The target is a TlpA family protein disulfide reductase from Pedobacter.

Target sequence: MKKITIICVMALLCLKKLKAGRPKLKAYLLTTILLCILNEQMIAQTIKPLKIGDRLPETFWIAKRIIVEGEQAQESSFQQYKGKAMLLDFWATWCGACLNDFPKMNQLQTKLTKQLKVLLININAKDSPNALLQMIKKQEAPFDLAMVANDLPTNNMFPVSSIPHYIWVGSDGRIKAITGADAVTINQLKRLIAGLELNLKSKVN

Starting nanobody (both chains are numbered sequentially): EVQLVESGGGLVQAGGSLRLSCVASGITIEDHFIAWYRQPPGNERDWVATIAGDEIAYADSVKGRFTVSRDNAKNTLYLQMNSLEPEDTATYYCWDIDSEIWGQGTLVTVSS

Structure prediction before any mutation:
Amino acid sequence: MKKITIICVMALLCLKKLKAGRPKLKAYLLTTILLCILNEQMIAQTIKPLKIGDRLPETFWIAKRIIVEGEQAQESSFQQYKGKAMLLDFWATWCGACLNDFPKMNQLQTKLTKQLKVLLININAKDSPNALLQMIKKQEAPFDLAMVANDLPTNNMFPVSSIPHYIWVGSDGRIKAITGADAVTINQLKRLIAGLELNLKSKVN
Amino acid sequence: EVQLVESGGGLVQAGGSLRLSCVASGITIEDHFIAWYRQPPGNERDWVATIAGDEIAYADSVKGRFTVSRDNAKNTLYLQMNSLEPEDTATYYCWDIDSEIWGQGTLVTVSS
Repeated sequence: MKKITIICVMALLCLKKLKAGRPKLKAYLLTTILLCILNEQMIAQTIKPLKIGDRLPETFWIAKRIIVEGEQAQESSFQQYKGKAMLLDFWATWCGACLNDFPKMNQLQTKLTKQLKVLLININAKDSPNALLQMIKKQEAPFDLAMVANDLPTNNMFPVSSIPHYIWVGSDGRIKAITGADAVTINQLKRLIAGLELNLKSKVN
Repeated sequence: EVQLVESGGGLVQAGGSLRLSCVASGITIEDHFIAWYRQPPGNERDWVATIAGDEIAYADSVKGRFTVSRDNAKNTLYLQMNSLEPEDTATYYCWDIDSEIWGQGTLVTVSS
């Protein structure tokens, strides 16, 4: 992208310096500038933030992540979770409120093992897979929950401004709610699994 | 002991109708979150519909064609399937979310 932009700027500068009477060179430069503009338009895709009602795109499911669970950090995708209701719990190691919610999330995952997947989506690039493994060893993070180290694919789809932050995904792969921690209860998760409407107050940023 | 027993499966031509039953014992079906799932041959189980109290929800693929109802006196859940398509061919299960108990399933085959 930066190389193409530089080429476009240089072509424009060359065009500005051209004298009248060189129509073939002018046409080449104008064609080059036009192709640059078209190429940038064709390449530039804005990832729009996902909102309530949107279906998770295929790129969410197939993208590779480092998933830390138990005593292992492994590269994997979320394809194995297709068809389950999901609770995306956005956190970082510096977020005390997030850490205080871990026992609750572990209880909910244990109670709803077959129908729900709780994913702890880490938003901090400095929270390496080894740092997460050390937290598990020190019993500062739950052994049985899947933690996703520096989940850029997910974080790009959901620009979270504050944590704790929870995204509720139905078994149909659609976003059903965006909430804080206080909305996360066993009864509301049963409703999510059941495909029933969630009567939850949406979190603003 | 919680048990769910499905029945009413069979062979039906496309465009036809079939009614499935799920008879519960060991629970009061009105007080539970009960769902219909289906498992197409060689595939995973897919959610079809749920009933919880007076609330009912349907998967998009069956809305307008399938109807869930409940007979509390018989402790029985029904799935009325209309306008059946070959893609509806599956083993149909009822599932009690609260007790995590599945029925044995009943096979529905929809022929072209």

All structures and binding outcomes described here come from computational prediction, not from measurement.

## Variant 1: D98Y

The mutation D98Y, in the nanobody's CDR3, is predicted to be deleterious. In the starting design, D98 forms a salt bridge with the target's K190. Tyrosine replaces that negative charge with a bulky neutral ring, and the variant cannot be placed reliably on the target. The starting design remains the running best.

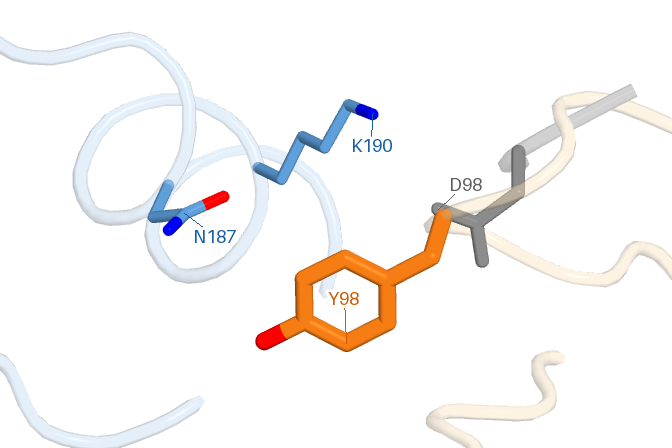
D98Y near the target's N187 and K190, with the old side chain in gray, the new one in orange and target residues in blue. In every panel, a dashed line is a polar contact in that particular model; only those that persist from model to model count as bonds in the text.

## Variant 2: T50W and A57W

With T50W and A57W in CDR2, the nanobody is expected to be a much weaker binder. T50 lies against the target's A194 and hydrogen-bonds to its backbone, while A57 rests on the target's L196. No dependable pose emerges with the tryptophans. Their rings probably need more room than these close contacts allow, though either mutation could be responsible. Both are dropped.

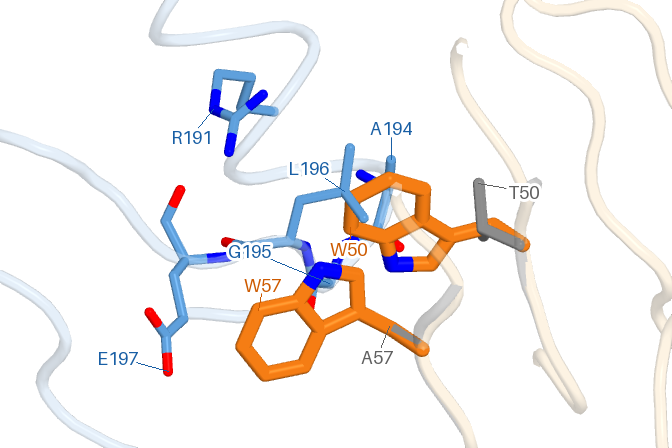
T50W and A57W laid onto the earlier design's pose, with the target's R191, A194, G195, L196 and E197.

## Variant 3: A52Y

A52Y, also in CDR2, is predicted to be beneficial. The alanine only grazes the target's L196, whereas tyrosine reaches lightly to N187 and R191 as well. Meanwhile, the framework residue W47 loses its packing on the target's A194 and G195. The ring may help by covering the edge of the site, although such faint contacts explain the gain only partly. This variant becomes the running best.

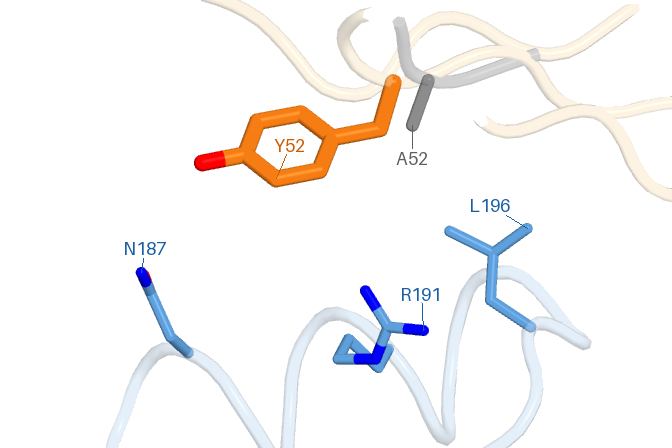
A52Y with the target's N187, R191 and L196.

## Variant 4: E55Q and W95Q

Combining E55Q in CDR2 with W95Q in CDR3 gives what is expected to be a far weaker binder. In the running best, E55 forms a salt bridge with the target's R191, and W95 lies against the target's Q115 and I193. The glutamines remove both a charge and a broad aromatic surface, and the binding mode becomes uncertain. The two effects cannot be separated, and neither mutation is kept.

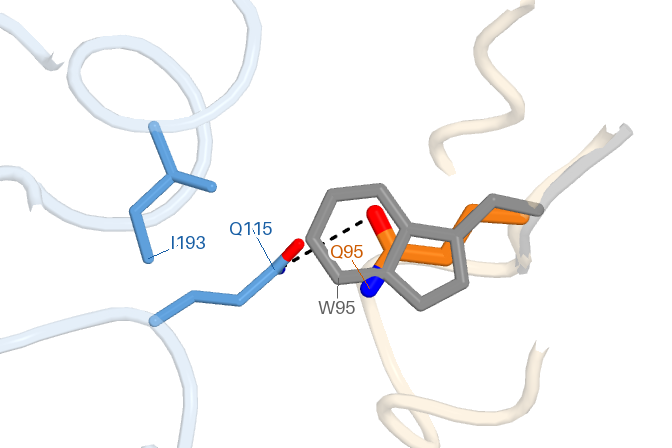
W95Q with the target's Q115 and I193.

## Variant 5: D98Y and E100L

The CDR3 pair D98Y and E100L is predicted to be strongly deleterious. D98 both packs and pairs its charge with the target's K190, while E100 rests against the target's K114. The variant has no well-defined pose, plausibly because it takes acidic groups away from a lysine-rich surface. D98Y is already unfavorable alone in the starting design, so the part played by E100L is unclear. The running best stands.

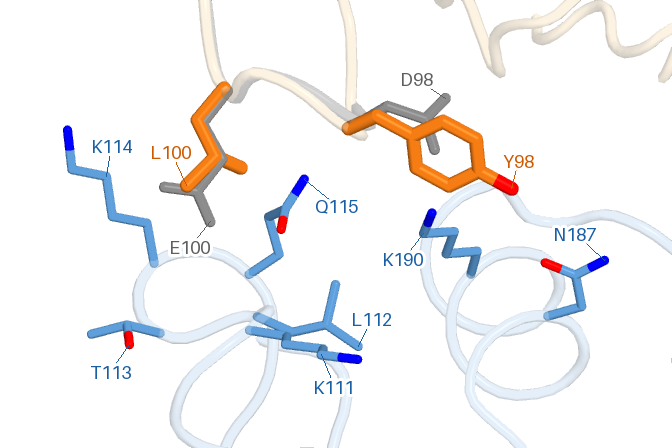
E100L and D98Y laid onto the earlier design's pose, with the target's K111, L112, T113, K114, Q115, N187 and K190.

## Variant 6: T50R

T50R is expected to make a much weaker binder. The threonine's hydrogen bond and packing with the target's A194 give way to a complex that cannot be modelled with confidence. Arginine can donate hydrogen bonds, but it is probably too long for a position so near the target's backbone. T50 stays.

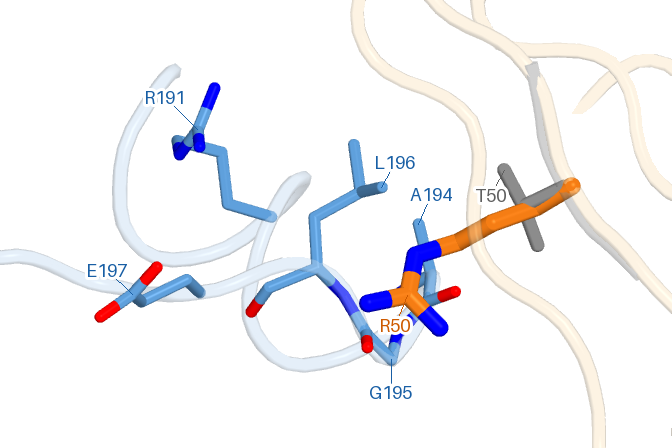
T50R laid onto the earlier design's pose, with the target's R191, A194, G195, L196 and E197.

## Variant 7: T50L

T50L is predicted to be highly deleterious. Leucine might suit the methyl group of the target's A194, but it is larger than threonine and has no hydroxyl to offer the backbone. Again no reliable pose results, and T50 is retained. Taken together, the tryptophan, arginine and leucine variants suggest that this position needs a small side chain able to hydrogen-bond at short range.

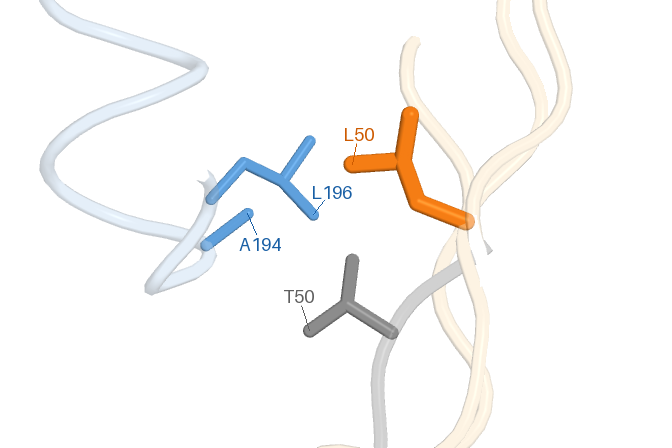
T50L with the target's A194 and L196.

## Variant 8: D98E

Lengthening the acid with D98E is expected to give a weaker binder. Like the aspartate, E98 packs against the target's K190 and forms a salt bridge with it, so the contacts do not explain the decline. The extra methylene may add flexibility or suit the loop less well. The running best keeps D98.

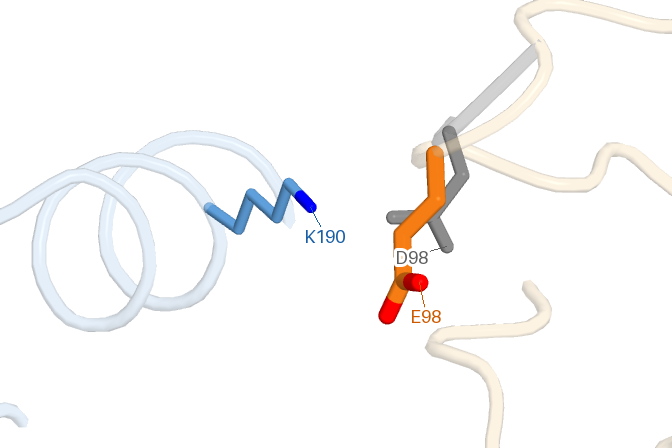
D98E with the target's K190.

## Variant 9: F33L and A57V

F33L in CDR1, together with A57V in CDR2, is predicted to be strongly deleterious. F33 sits against the target's K190, R191 and L196, while A57 now only brushes the target's G195 and L196. The variant finds no convincing placement. Both mutations preserve hydrophobic character, so shape is the likelier problem: leucine may fill the ring's space poorly, or valine may crowd its neighbors. Neither is carried forward.

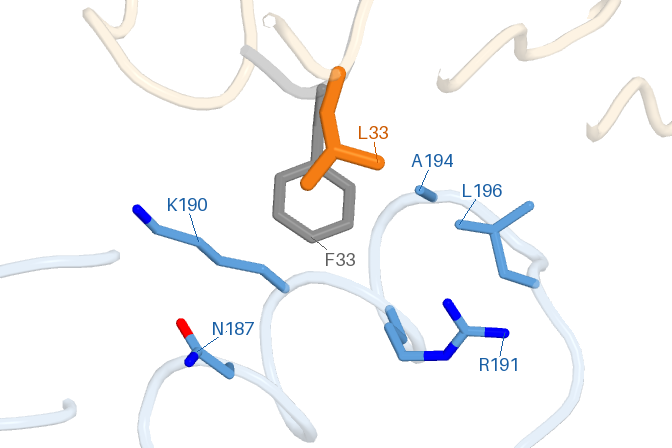
F33L with the target's N187, K190, R191, A194 and L196.

## Variant 10: E55R

The charge reversal E55R is expected to yield a far weaker binder. It replaces the salt bridge to the target's R191 with a potential meeting of like charges, and the pose becomes unreliable. This single mutation supports the inference that position 55 needs an acid, and E55 is retained.

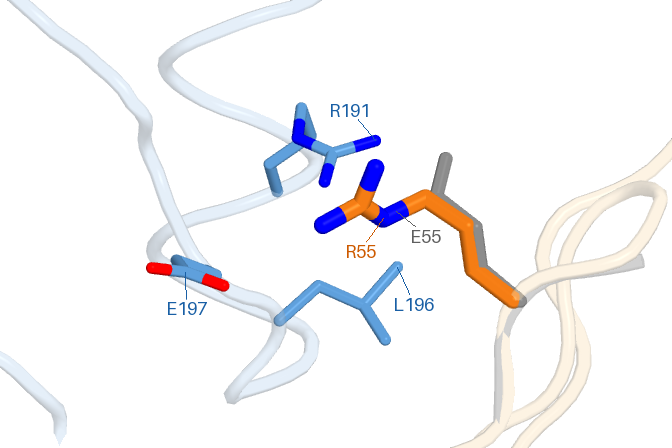
E55R laid onto the earlier design's pose, with the target's R191, L196 and E197.

## Variant 11: Y52Q

Y52Q is predicted to be deleterious. Glutamine keeps faint contact with the target's R191 and L196 but no longer reaches N187. The nanobody's W47 regains its packing on the target's G195, which evidently does not compensate. A broad ring seems to suit this spot better than a flexible polar chain, and Y52 stays.

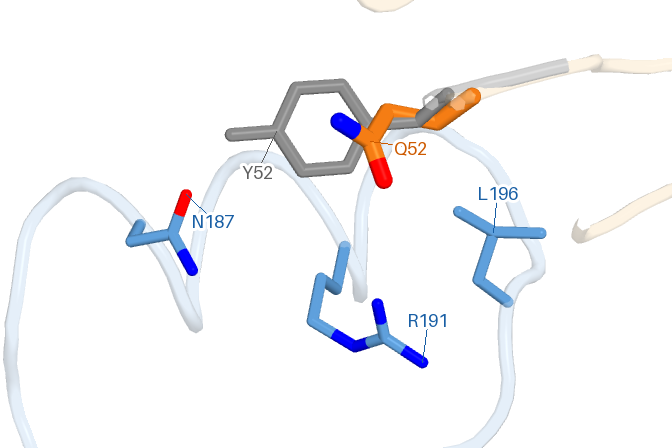
Y52Q with the target's N187, R191 and L196.

## Variant 12: F33D

With F33D, the nanobody is expected to be a much weaker binder. An acid might seem a natural partner for the target's K190 and R191, but these residues also have long hydrocarbon stems, which phenylalanine can cover along with L196. Aspartate offers little nonpolar surface, which may be why no trustworthy pose is found. The mutation is discarded.

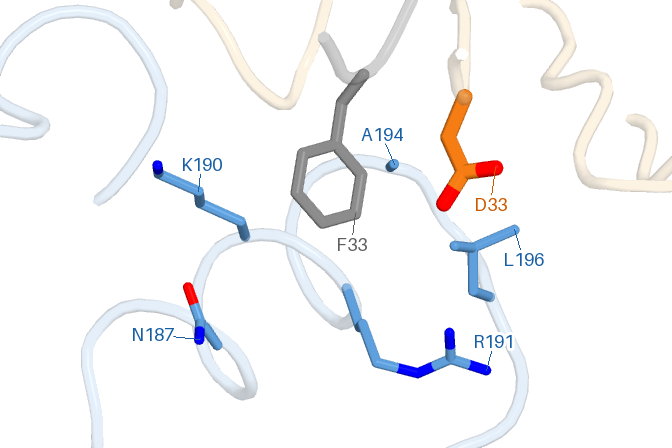
F33D with the target's N187, K190, R191, A194 and L196.

## Variant 13: F33M and I97M

F33M in CDR1 and I97M in CDR3 are together predicted to be beneficial. M33 keeps the phenylalanine's contacts with the target's K190, R191 and L196 and adds A194. M97 keeps the isoleucine's contacts with the target's I193 and A194, and gains both packing and a backbone hydrogen bond with K190.

The surroundings adjust as well. The nanobody's W47 settles onto the target's A194 and G195, and A57 onto G195, while W95 leaves I193 and D98 loses its packing and salt bridge with K190. Flexible, unbranched methionines may follow the target's helix more closely, though neither can be credited alone. This variant becomes the running best.

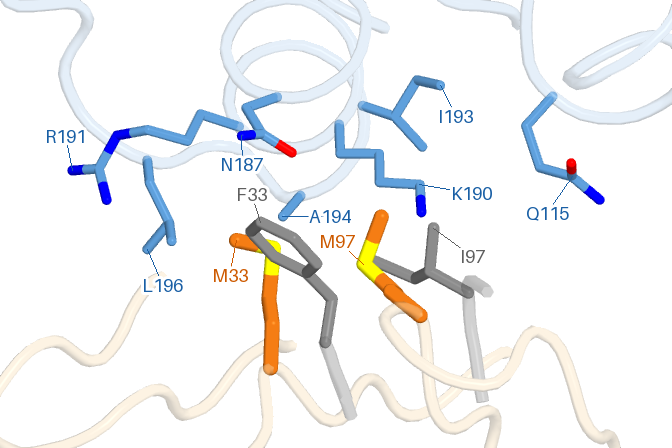
F33M and I97M with the target's Q115, N187, K190, R191, I193, A194 and L196.

## Variant 14: D98E

In the new background, D98E is expected to produce a weaker binder. D98 now only skims the target's K190, and the longer E98 makes no persistent target contact. The nanobody's A57 shifts from the target's G195 to L196, and W95 regains I193. These mixed changes offer no clear explanation, and D98 is kept.

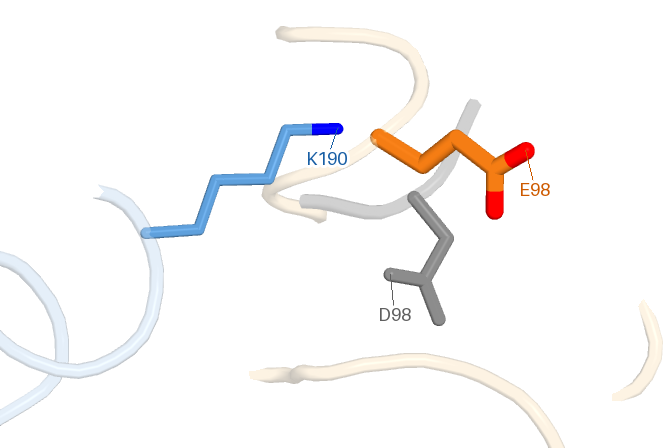
D98E with the target's K190.

## Variant 15: D98G

D98G is predicted to be severely deleterious. Glycine has no lasting contact with the target, but losing aspartate's light touch on the target's K190 seems too little to account for so large an effect. Since tyrosine and glutamate are also disfavored, aspartate may help shape CDR3 as well as supply charge. The running best is unchanged.

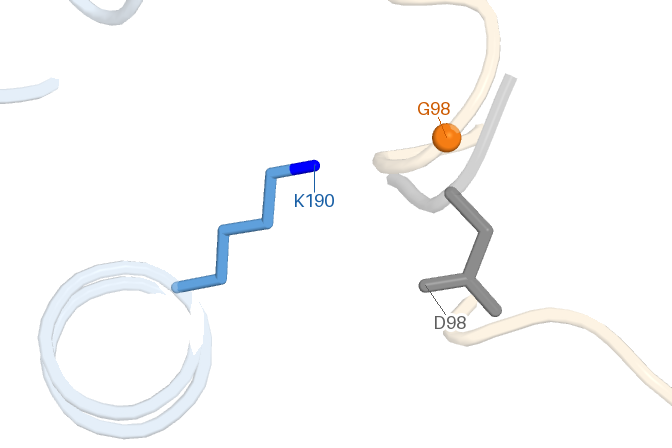
D98G with the target's K190.

## Variant 16: E100D

Shortening a CDR3 acid with E100D is expected to make a stronger binder. In the running best, E100 forms salt bridges with the target's K111 and K190, yet D100 holds no stable contact with the target. The contacts therefore do not explain the gain. Exposed salt bridges often contribute little, and aspartate may suit the loop while preserving its charge. This variant becomes the running best.

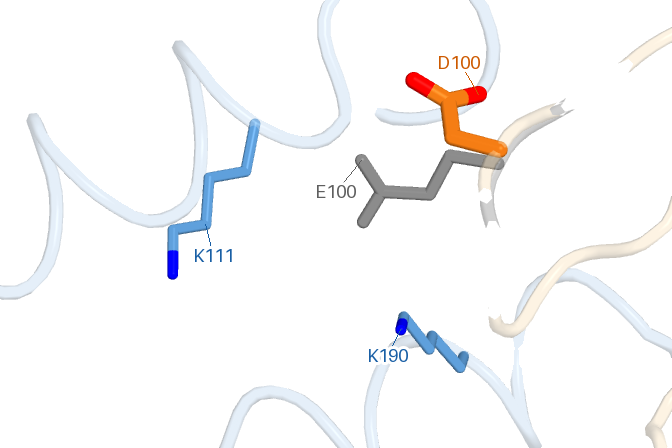
E100D with the target's K111 and K190.

## Variant 17: M33D and E55I

M33D with E55I is predicted to be strongly deleterious. The nanobody adopts a different pose, in which the two positions trade roles. D33 forms a salt bridge with the target's K190 in place of methionine's packing on K190, R191, A194 and L196. I55 lies against the target's L196 instead of pairing with R191. The new contacts apparently cannot replace the old, consistent with the earlier variants at both positions. Neither mutation is kept.

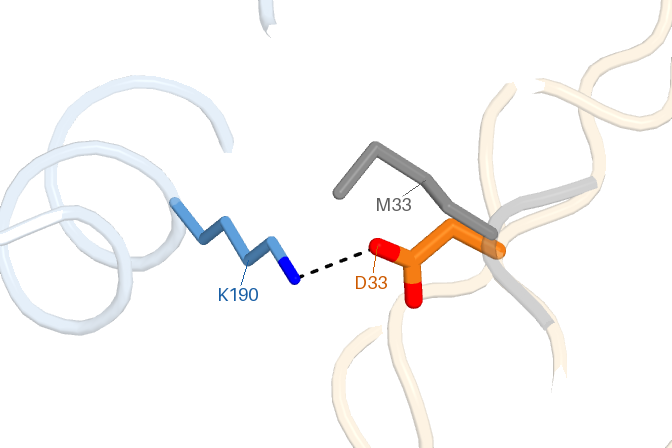
M33D with the target's K190, showing the old binder laid onto the new pose.

## Variant 18: Y52T

Y52T is expected to give a weaker binder. Tyrosine by now packs against the target's L196, which threonine only grazes, and the nanobody's M33 also loses contact with the target's A194. As the alanine and glutamine comparisons suggest, the large ring appears useful here, perhaps also by steadying its neighbors. Y52 is retained.

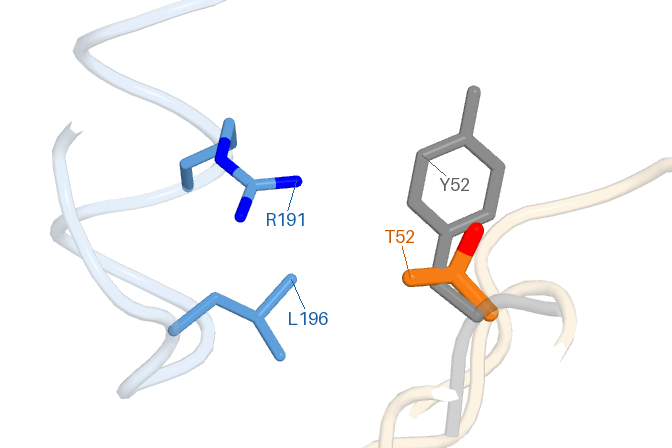
Y52T with the target's R191 and L196.

## What the target asks of a binder

The best design overall is variant 16, which carries F33M, A52Y, I97M and E100D. It is expected to be a much stronger binder than the starting design, although its modelled interface is only moderately certain.

Final sequence: EVQLVESGGGLVQAGGSLRLSCVASGITIEDHMIAWYRQPPGNERDWVATIYGDEIAYADSVKGRFTVSRDNAKNTLYLQMNSLEPEDTATYYCWDMDSDIWGQGTLVTVSS

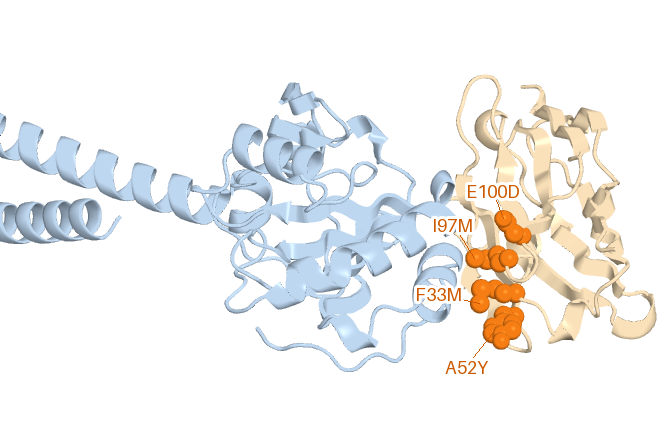
The whole final complex, with the target in pale blue, the binder in pale orange and side chains that differ from the start as orange spheres.

The site centers on the target's helical residues K190, R191, I193 and A194 and the loop residues G195 and L196 that follow. The predictions favor covering this stretch with flexible nonpolar side chains, here the methionine pair at nanobody positions 33 and 97. They also favor a small threonine at 50, bonded to the backbone of A194, and an aromatic ring at 52 against L196.

Around this center, the nanobody's W47 and A57 meet the target's G195, and W95 meets Q115. The framework residue D60 pairs with the target's R55 but also lies near the like-charged D172. None of these nanobody positions is tested alone, so their needs are less certain.

Acids are favored in particular places: glutamate at 55, facing the target's R191, and aspartate at 98 and 100, for reasons the contacts leave open. The predictions argue against enlarging position 50, putting an acid at 33, shrinking 52, reversing the charge at 55 or replacing D98. On this basic surface, they favor close nonpolar packing with well-placed acids over simply adding salt bridges.